A patch of protein that mixes greasy side chains, exposed backbone and charges poses a threefold problem: a binder must cover the grease, satisfy the polar groups it buries and make peace with the charges. Our patch lies on a bacterial pyridoxamine 5'-phosphate oxidase, and our binder is a nanobody.

The target: MPDRRDDVLEYLDNHNVATLATVGPDGPWAAAVFYCNDGFALEFLSSPRSRHVQNLTHNSRCSAAIHEDYRGWTEIRGIQIEGVVRVLTDTRRAAAIARYESKFPMIRPDQAAEPIRAALERVEWYELIADRCFFTDNSLGFGHRDEIAVS

The starting nanobody: QVQLVESGGGLVQAGDSLTLSCAASGRTDDVEFMGWFRQHPGKEREFVASIDLYSGGTYYADSVKGRFTISRDDVKNMVYLQMNSLKPEDTAVYYCAAGGIQILIGGDKDAAYWGQGTQVTVSS

Predicted structure:
């Protein structure tokens, strides 16, 4: 039987943007972030001033969606993740930075333009730790969705 | 939410100068950068210039370096694009854009906020 865990991990590797759904005092907020992954954990940088990080400080529960802008129903494939976000420190932070720089080399210290370098002094690093993961694949039938074991 | 309003576009001759303005209003606490993109007829939007609202650092596309200058008015919450030595190739709709660091990493496809655009036409 096909291993859908590997399909999801490949999909994560081949995509760059996750839309985070967060909740704060002003209600729900959707924000796109560029991510890298360590298995099913999504790692990203953001300013602590951003609305999505402010919301996560209030409530660390978060969901994320990863998909393309498909032209037709039969093309739809996508991932939904539910979990909690933590700030990354110490060795986990260093490892996430290394993964992120490999995926997005324009932020490496030897590559980054001045506006990026200045902005990087203002960010923190985060990880969405998945509790549940779902993979939609309409090539297998309309609305076909599998829940994927993350542990 | 942030609202962006551009002004200052128009028809000019090659070699002329023009200044575009962008006024930002609304909830700006997640805005770190403001800048300009342009869209030539039948083409995708392309980056022109940006300014980091915290550091004051500026960044330019190669095609406009030395001719265009981005600046800000700290009091009025305004960003300006001074366009000197204009060429027919600069003819485009110019859009003000605002966002955080994500806009710099991946380009403009998921930029947080956009203005309505202002036409610049440079005749030879």
């Amino acid at each position: 039987m096909p291993d859908r865990r590997d399909d999801v991990l490949e999909y994560l590797d081949n995509h760059n943007v996750a839309t985070l759904a967060t909740v704060g005092p002003d209600g729900p907020w959707a924000a796109a972030v560029f991510y890298c992954n360590d298995g099913f954990a999504l790692e990203f940088l953001s300013s602590p001033r951003s609305r999505h990080v402010q919301n996560l400080t209030h409530n660390s529960r978060c969901s994320a969606a990863i998909h393309e802008d498909y032209r037709g129903w039969t093309e739809i494939r996508g991932i939904q993740i539910e979990g909690v976000v933590r700030v990354l420190t110490d060795t986990r932070r260093a490892a996430a930075i290394a993964r992120y720089e490999s995926k997005f080399p324009m932020i490496r210290p030897d590559q980054a333009a001045e506006p990026i370098r200045a902005a990087l002094e203002r960010v923190e690093w985060y990880e969405l730790i998945a509790d549940r993961c779902f993979f939609t694949d309409n090539s297998l039938g309309f609305g076909h969705r599998d829940e994927i074991a993350v542990s | 939410q942030v609202q962006l309003v551009e002004s200052g576009g128009g028809l000019v001759q090659a070699g002329d100068s023009l200044t575009l303005s962008c006024a930002a209003s609304g909830r700006t606490d997640d805005v770190e950068f403001m800048g300009w993109f342009r869209q030539h007829p039948g083409k995708e939007r392309e980056f022109v210039a940006s300014i980091d609202l915290y550091s004051g650092g500026t960044y330019y596309a190669d095609s406009v370096k030395g001719r265009f200058t981005i600046s800000r008015d700290d009091v009025k919450n305004m960003v300006y694009l001074q366009m000197n030595s204009l060429k027919p190739e600069d003819t485009a709709v110019y859009y003000c854009a605002a966002g955080g660091i994500q806009i710099l990493i991946g380009g403009d496809k998921d930029a947080a906020y956009w203005g309505q655009g202002t036409q610049v036409t440079v005749s030879s």

All structures and binding effects here are computed predictions, and none has been measured. Numbering runs sequentially along each chain, without an antibody scheme. Replacements are always in the nanobody, and each round builds on the best design so far.

Round one is I105T, in CDR3, where the isoleucine rests against the target's F34, Y100, F104 and I107. The mutant's predicted binding is diminished. No reliable pose emerges; threonine is probably too small and polar for this oily cluster.

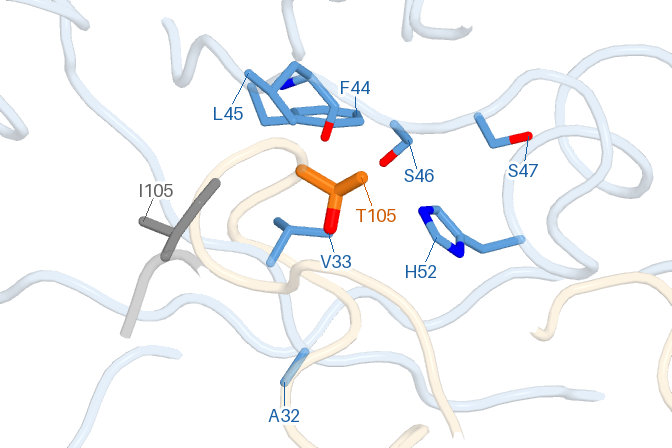
I105T overlaid on the earlier pose near target V33, F44 and L45, with the old side chain gray, the new one orange and target residues blue. Here and below, any dashes link polar atoms that lie close in one sampled model; the text follows the consensus of the predictions, so the two can differ.

Round two, D52E, lengthens a CDR2 aspartate that forms a salt bridge with the target's R122. The variant is predicted to bind more loosely. Its placement is uncertain, but the extra methylene may misalign the charge in this setting.

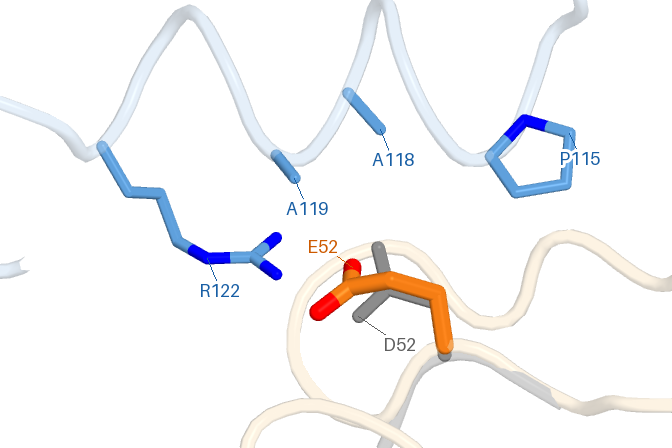
D52E overlaid on the earlier pose near target A119 and R122.

Round three, F33V, replaces a CDR1 ring lying on the target's A119. As a result, predicted affinity drops. The complex is poorly defined, perhaps because valine cannot reach a helix surface that the ring covers.

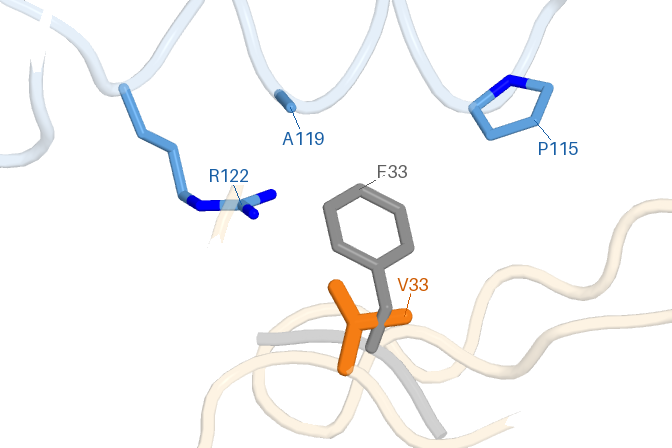
F33V with target P115, A119 and R122.

Round four, E32Q, alters the CDR1 glutamate that also pairs with the target's R122. Modelled binding is diminished, with no dependable pose. Glutamine keeps the shape but lacks the charge, suggesting that the attraction matters here.

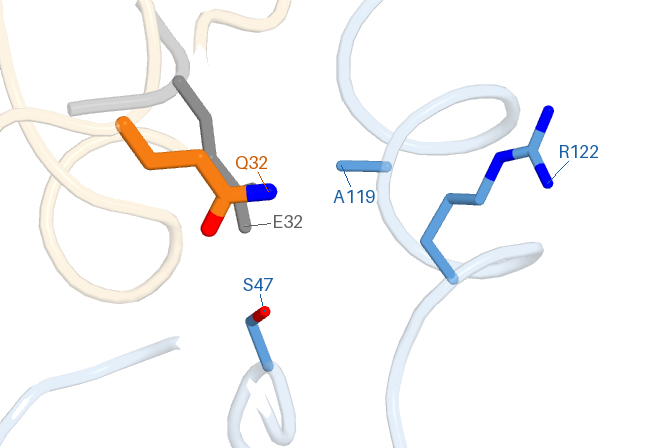
E32Q with target S47, A119 and R122.

Round five is Q102V. This CDR3 glutamine touches the target's V33 and hydrogen-bonds to the backbone of its F34 and L45. The variant is expected to be looser. Its pose is unresolved, but valine's side chain cannot make those bonds, a plausible cause.

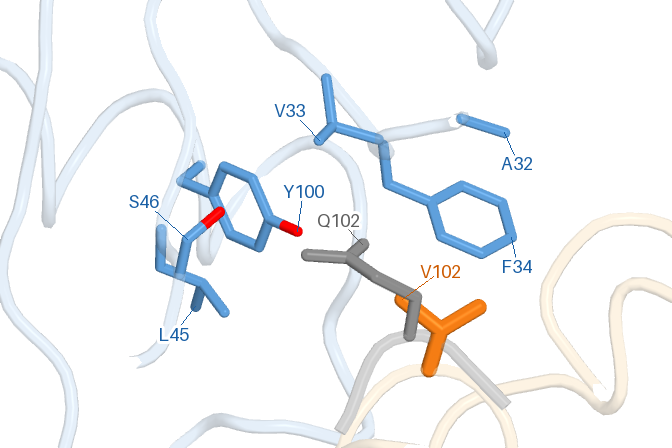
Q102V with target V33, F34 and L45.

Round six combines D30G, Q102F and I105W. D30 in CDR1 touches the target's S50, while Q102 and I105 hold the strand and oily cluster just described. Predicted affinity falls, and the pose is again doubtful. Lost hydrogen bonds or crowding by the large rings could be responsible, though no single replacement can be blamed.

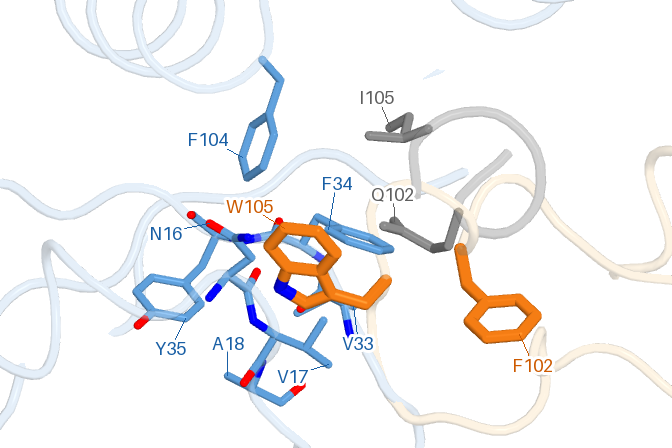
I105W and Q102F overlaid on the earlier pose near target V33, F34 and F104.

Round seven, Y54R, changes a CDR2 tyrosine that hydrogen-bonds to the target's R49 and lies against both R49 and R122. Predicted binding is enhanced, and the replacement is carried forward. The arginine touches both residues but brings like charges together near R49. Meanwhile the nanobody's L104 leaves target P115, and its I105 leaves target I107. These contacts do not explain the gain.

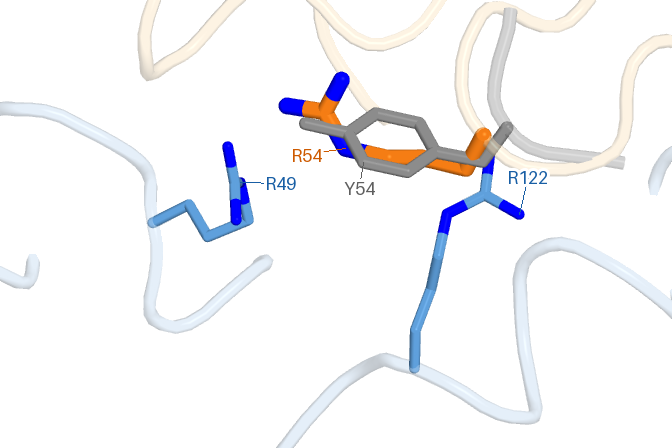
Y54R with target R49 and R122.

Round eight is R27K. This CDR1 arginine forms a salt bridge with the target's D26 and rests on its R51, despite their like charges. The variant is predicted to be far looser, with no trustworthy pose. Lysine keeps the charge, so arginine's flat, multiply hydrogen-bonding tip may be what this arrangement needs.

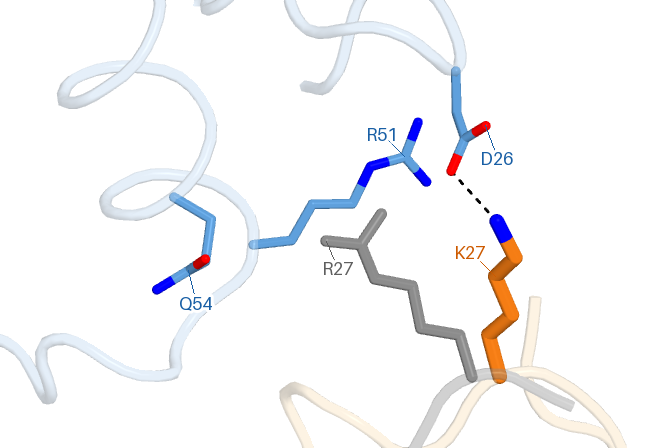
R27K with target D26, R51 and Q54.

Round nine brings R54Y, G99Y and D110G. R54 lies against the target's R49 and R122; in CDR3, G99 has no steady contact and D110 touches the target's F34. Predicted affinity rises, and all three are kept. Y54 covers both arginines without repulsion, while Y99 and G110 make no lasting contact. The nanobody's F33, Y59 and I101 gain target P115, E114 and L120 respectively, although its E32 loses a hydrogen bond to target S47. Better seating on the helix may account for the gain, which belongs to the set.

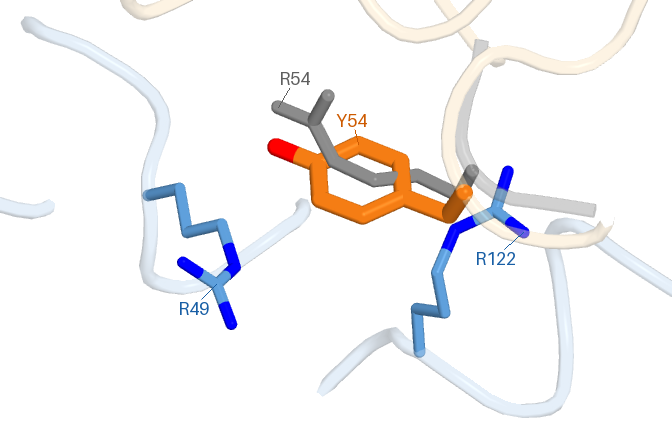
R54Y with target R49 and R122.

Round ten applies Y54R to this new background, where the tyrosine lies on the target's R49 and R122. Computed binding is diminished. The arginine stays near the like charge of R49 and loses R122. Since the same replacement helps in round seven, its value seems to depend on its surroundings.

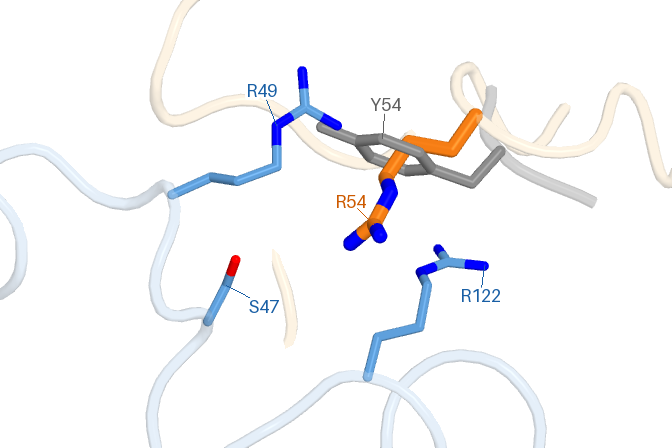
Y54R with target S47, R49 and R122.

Round eleven, I103R, changes a CDR3 isoleucine with no steady target contact. The variant is predicted to be far tighter and becomes the best design so far. The arginine has no steady contact either, so the interface offers no explanation; an effect on the loop's shape is only a guess.

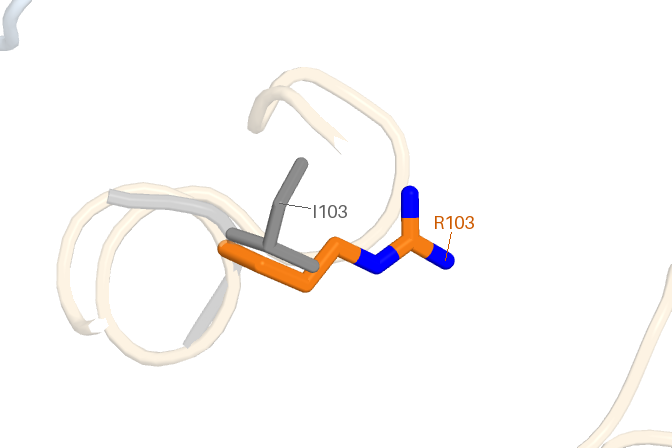
I103R, with no target residue close enough to draw.

Round twelve joins D52E, Y54R and G57S in CDR2. D52 pairs with the target's R122, Y54 contacts its R49 and R122, and G57 has no steady partner. Predicted affinity falls sharply. E52 keeps the salt bridge and S57 finds no partner, but R54 sits near both positive charges and the nanobody's E32 loses its bridge to R122. A poorer charge balance may be the cause.

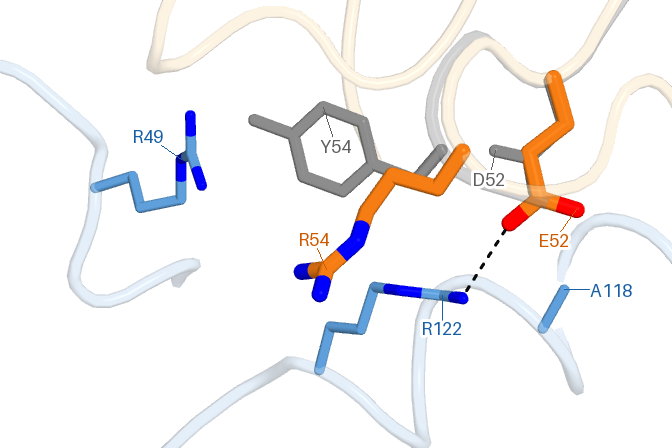
Y54R and D52E with target R49, A118 and R122.

Round thirteen combines R27K, D52E and Y54R, at residues that engage the target's D26 and R51, its R122, and its R49 and R122 respectively. Modelled binding is greatly diminished, and no pose can be trusted. This agrees with round eight without isolating the lysine.

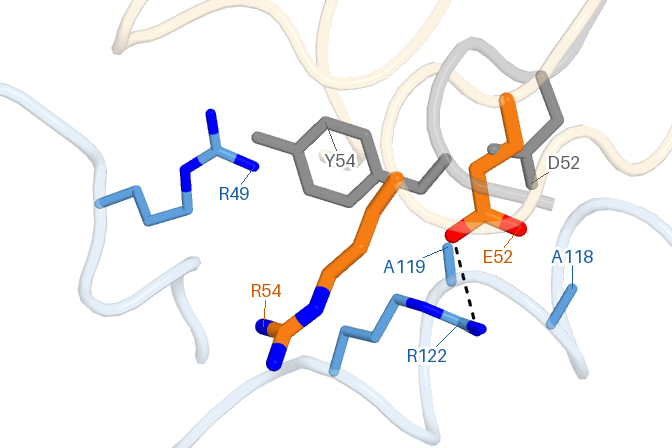
Y54R and D52E with target R49, A119 and R122.

Round fourteen makes Y54R, S55N and Y59R in CDR2. Y54 contacts the target's two arginines as before, S55 grazes its R122, and Y59 lies on its E114 and P115. The variant is expected to be far looser. R59 forms salt bridges with target E114 and E121, and the framework gains helix contacts. However, N55 still only grazes R122, R54 meets the like charge of R49, and CDR1 lets go of target D26, S50 and R51. The new bridges apparently cannot repay those costs.

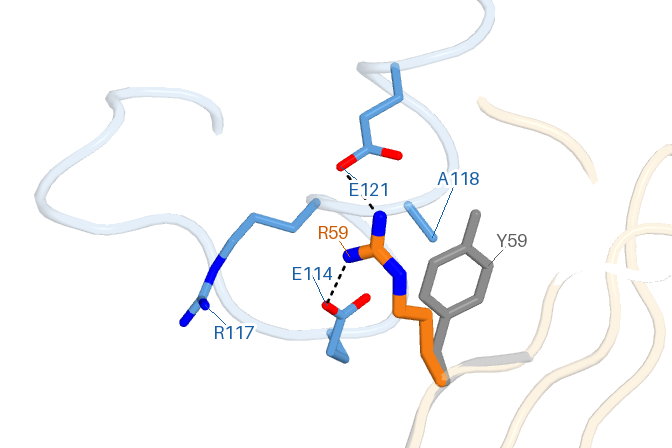
Y59R near target E114, A118 and E121, with the old binder overlaid on the new pose.

Round fifteen brings D29N, G106K and G110Q. D29 in CDR1 brushes the target's R49, S50 and R51, and both CDR3 glycines brush its F34. Predicted affinity declines. N29 hydrogen-bonds to the backbone of R49 and touches S50 and R51, K106 lies on F34, and Q110 has no steady contact. Losing an acid and adding a base beside an arginine-rich site may outweigh the added contacts.

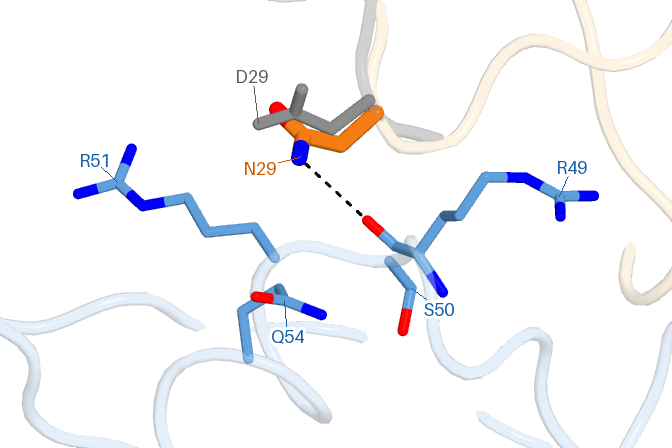
D29N with target R49, S50 and R51.

Round sixteen combines D52E, Y54R and G110N. D52 pairs with the target's R122, Y54 contacts its R49 and R122, and G110 brushes its F34. Predicted binding is enhanced, and all three are kept. The pose shifts: E52 now bridges to R49 and hydrogen-bonds to target S47, while R54 bonds to the backbone of R49 and lies on target S50 and R51. The nanobody's R27 releases its partners, its F33 meets R122, and its framework F37 gains target E114 and P115.

N110 has no steady contact, yet this variant differs from round twelve's only at positions 57 and 110. The E52 and R54 pair therefore seems to help only when the rest of the nanobody permits the shift.

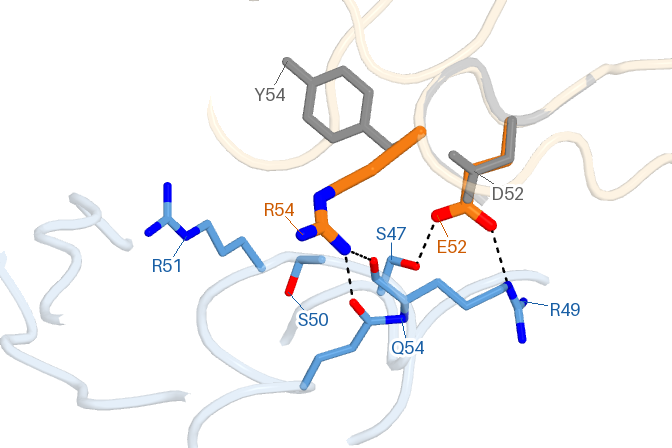
Y54R and D52E near target S47, R49 and R51, with the old binder overlaid on the new pose.

Round seventeen makes R54E, G56D and I101L. R54 holds the target's R49 to R51 loop, G56 has no steady contact, and I101 in CDR3 touches the target's S47 and V123. The variant is predicted to be looser. E54 only brushes R49, D56 finds no partner, and L101 touches target L45, S46 and V123. Losing the hold on the loop may matter more than adding complementary charge, though the three effects cannot be separated.

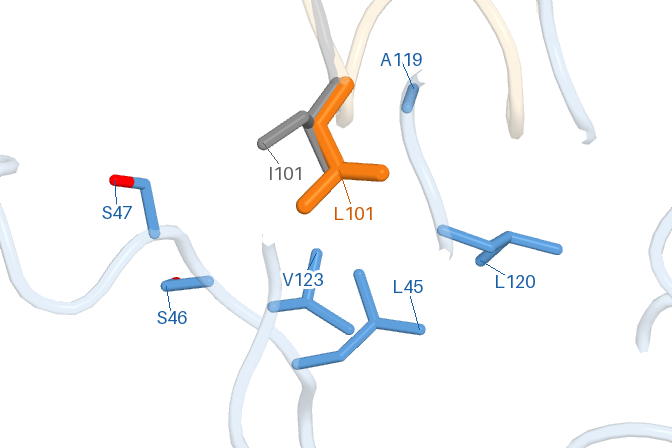
I101L with target L45, S46 and V123.

The overall best comes from round sixteen. It differs from the start by D52E, Y54R, G99Y, I103R and D110N, has a confidently modelled interface, and is predicted to bind far better.

Its sequence: QVQLVESGGGLVQAGDSLTLSCAASGRTDDVEFMGWFRQHPGKEREFVASIELRSGGTYYADSVKGRFTISRDDVKNMVYLQMNSLKPEDTAVYYCAAYGIQRLIGGDKNAAYWGQGTQVTVSS

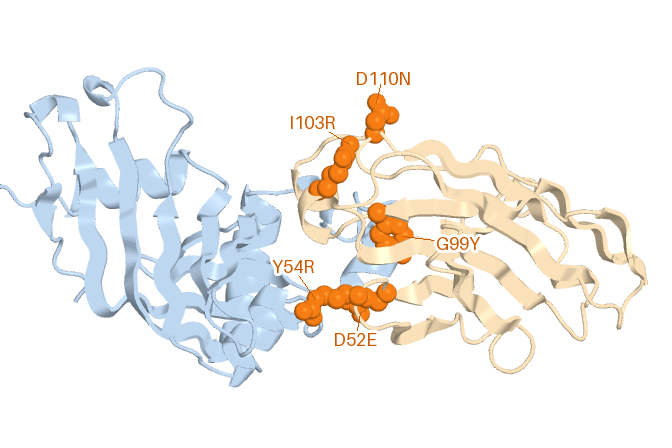
The final complex, with the target pale blue, the nanobody pale orange and side chains that differ from the start as orange spheres.

The predictions favor a CDR3 anchor with glutamine at 102, bonding to the backbone of target F34 and L45, and a medium-sized hydrophobe at 105, against target F34, Y100 and F104. The nanobody's I101 covers target V123, while its F33, F37, F47, Y99, L104 and W114 supply nonpolar surface along the target's E114 to R122 stretch. In the final pose, the target's S47 to R51 loop is best served by an acid at 52 and a long hydrogen-bond donor at 54. Arginine at 103 is strongly favored, for reasons the contacts do not reveal.

The predictions disfavor shrinking F33 or I105, removing the amide of Q102 and, in the earlier pose, neutralizing E32 or exchanging R27 for lysine. They also caution against judging by charge or added contacts alone: beside this target's arginines, the same replacement can help or hurt depending on the rest of the binder.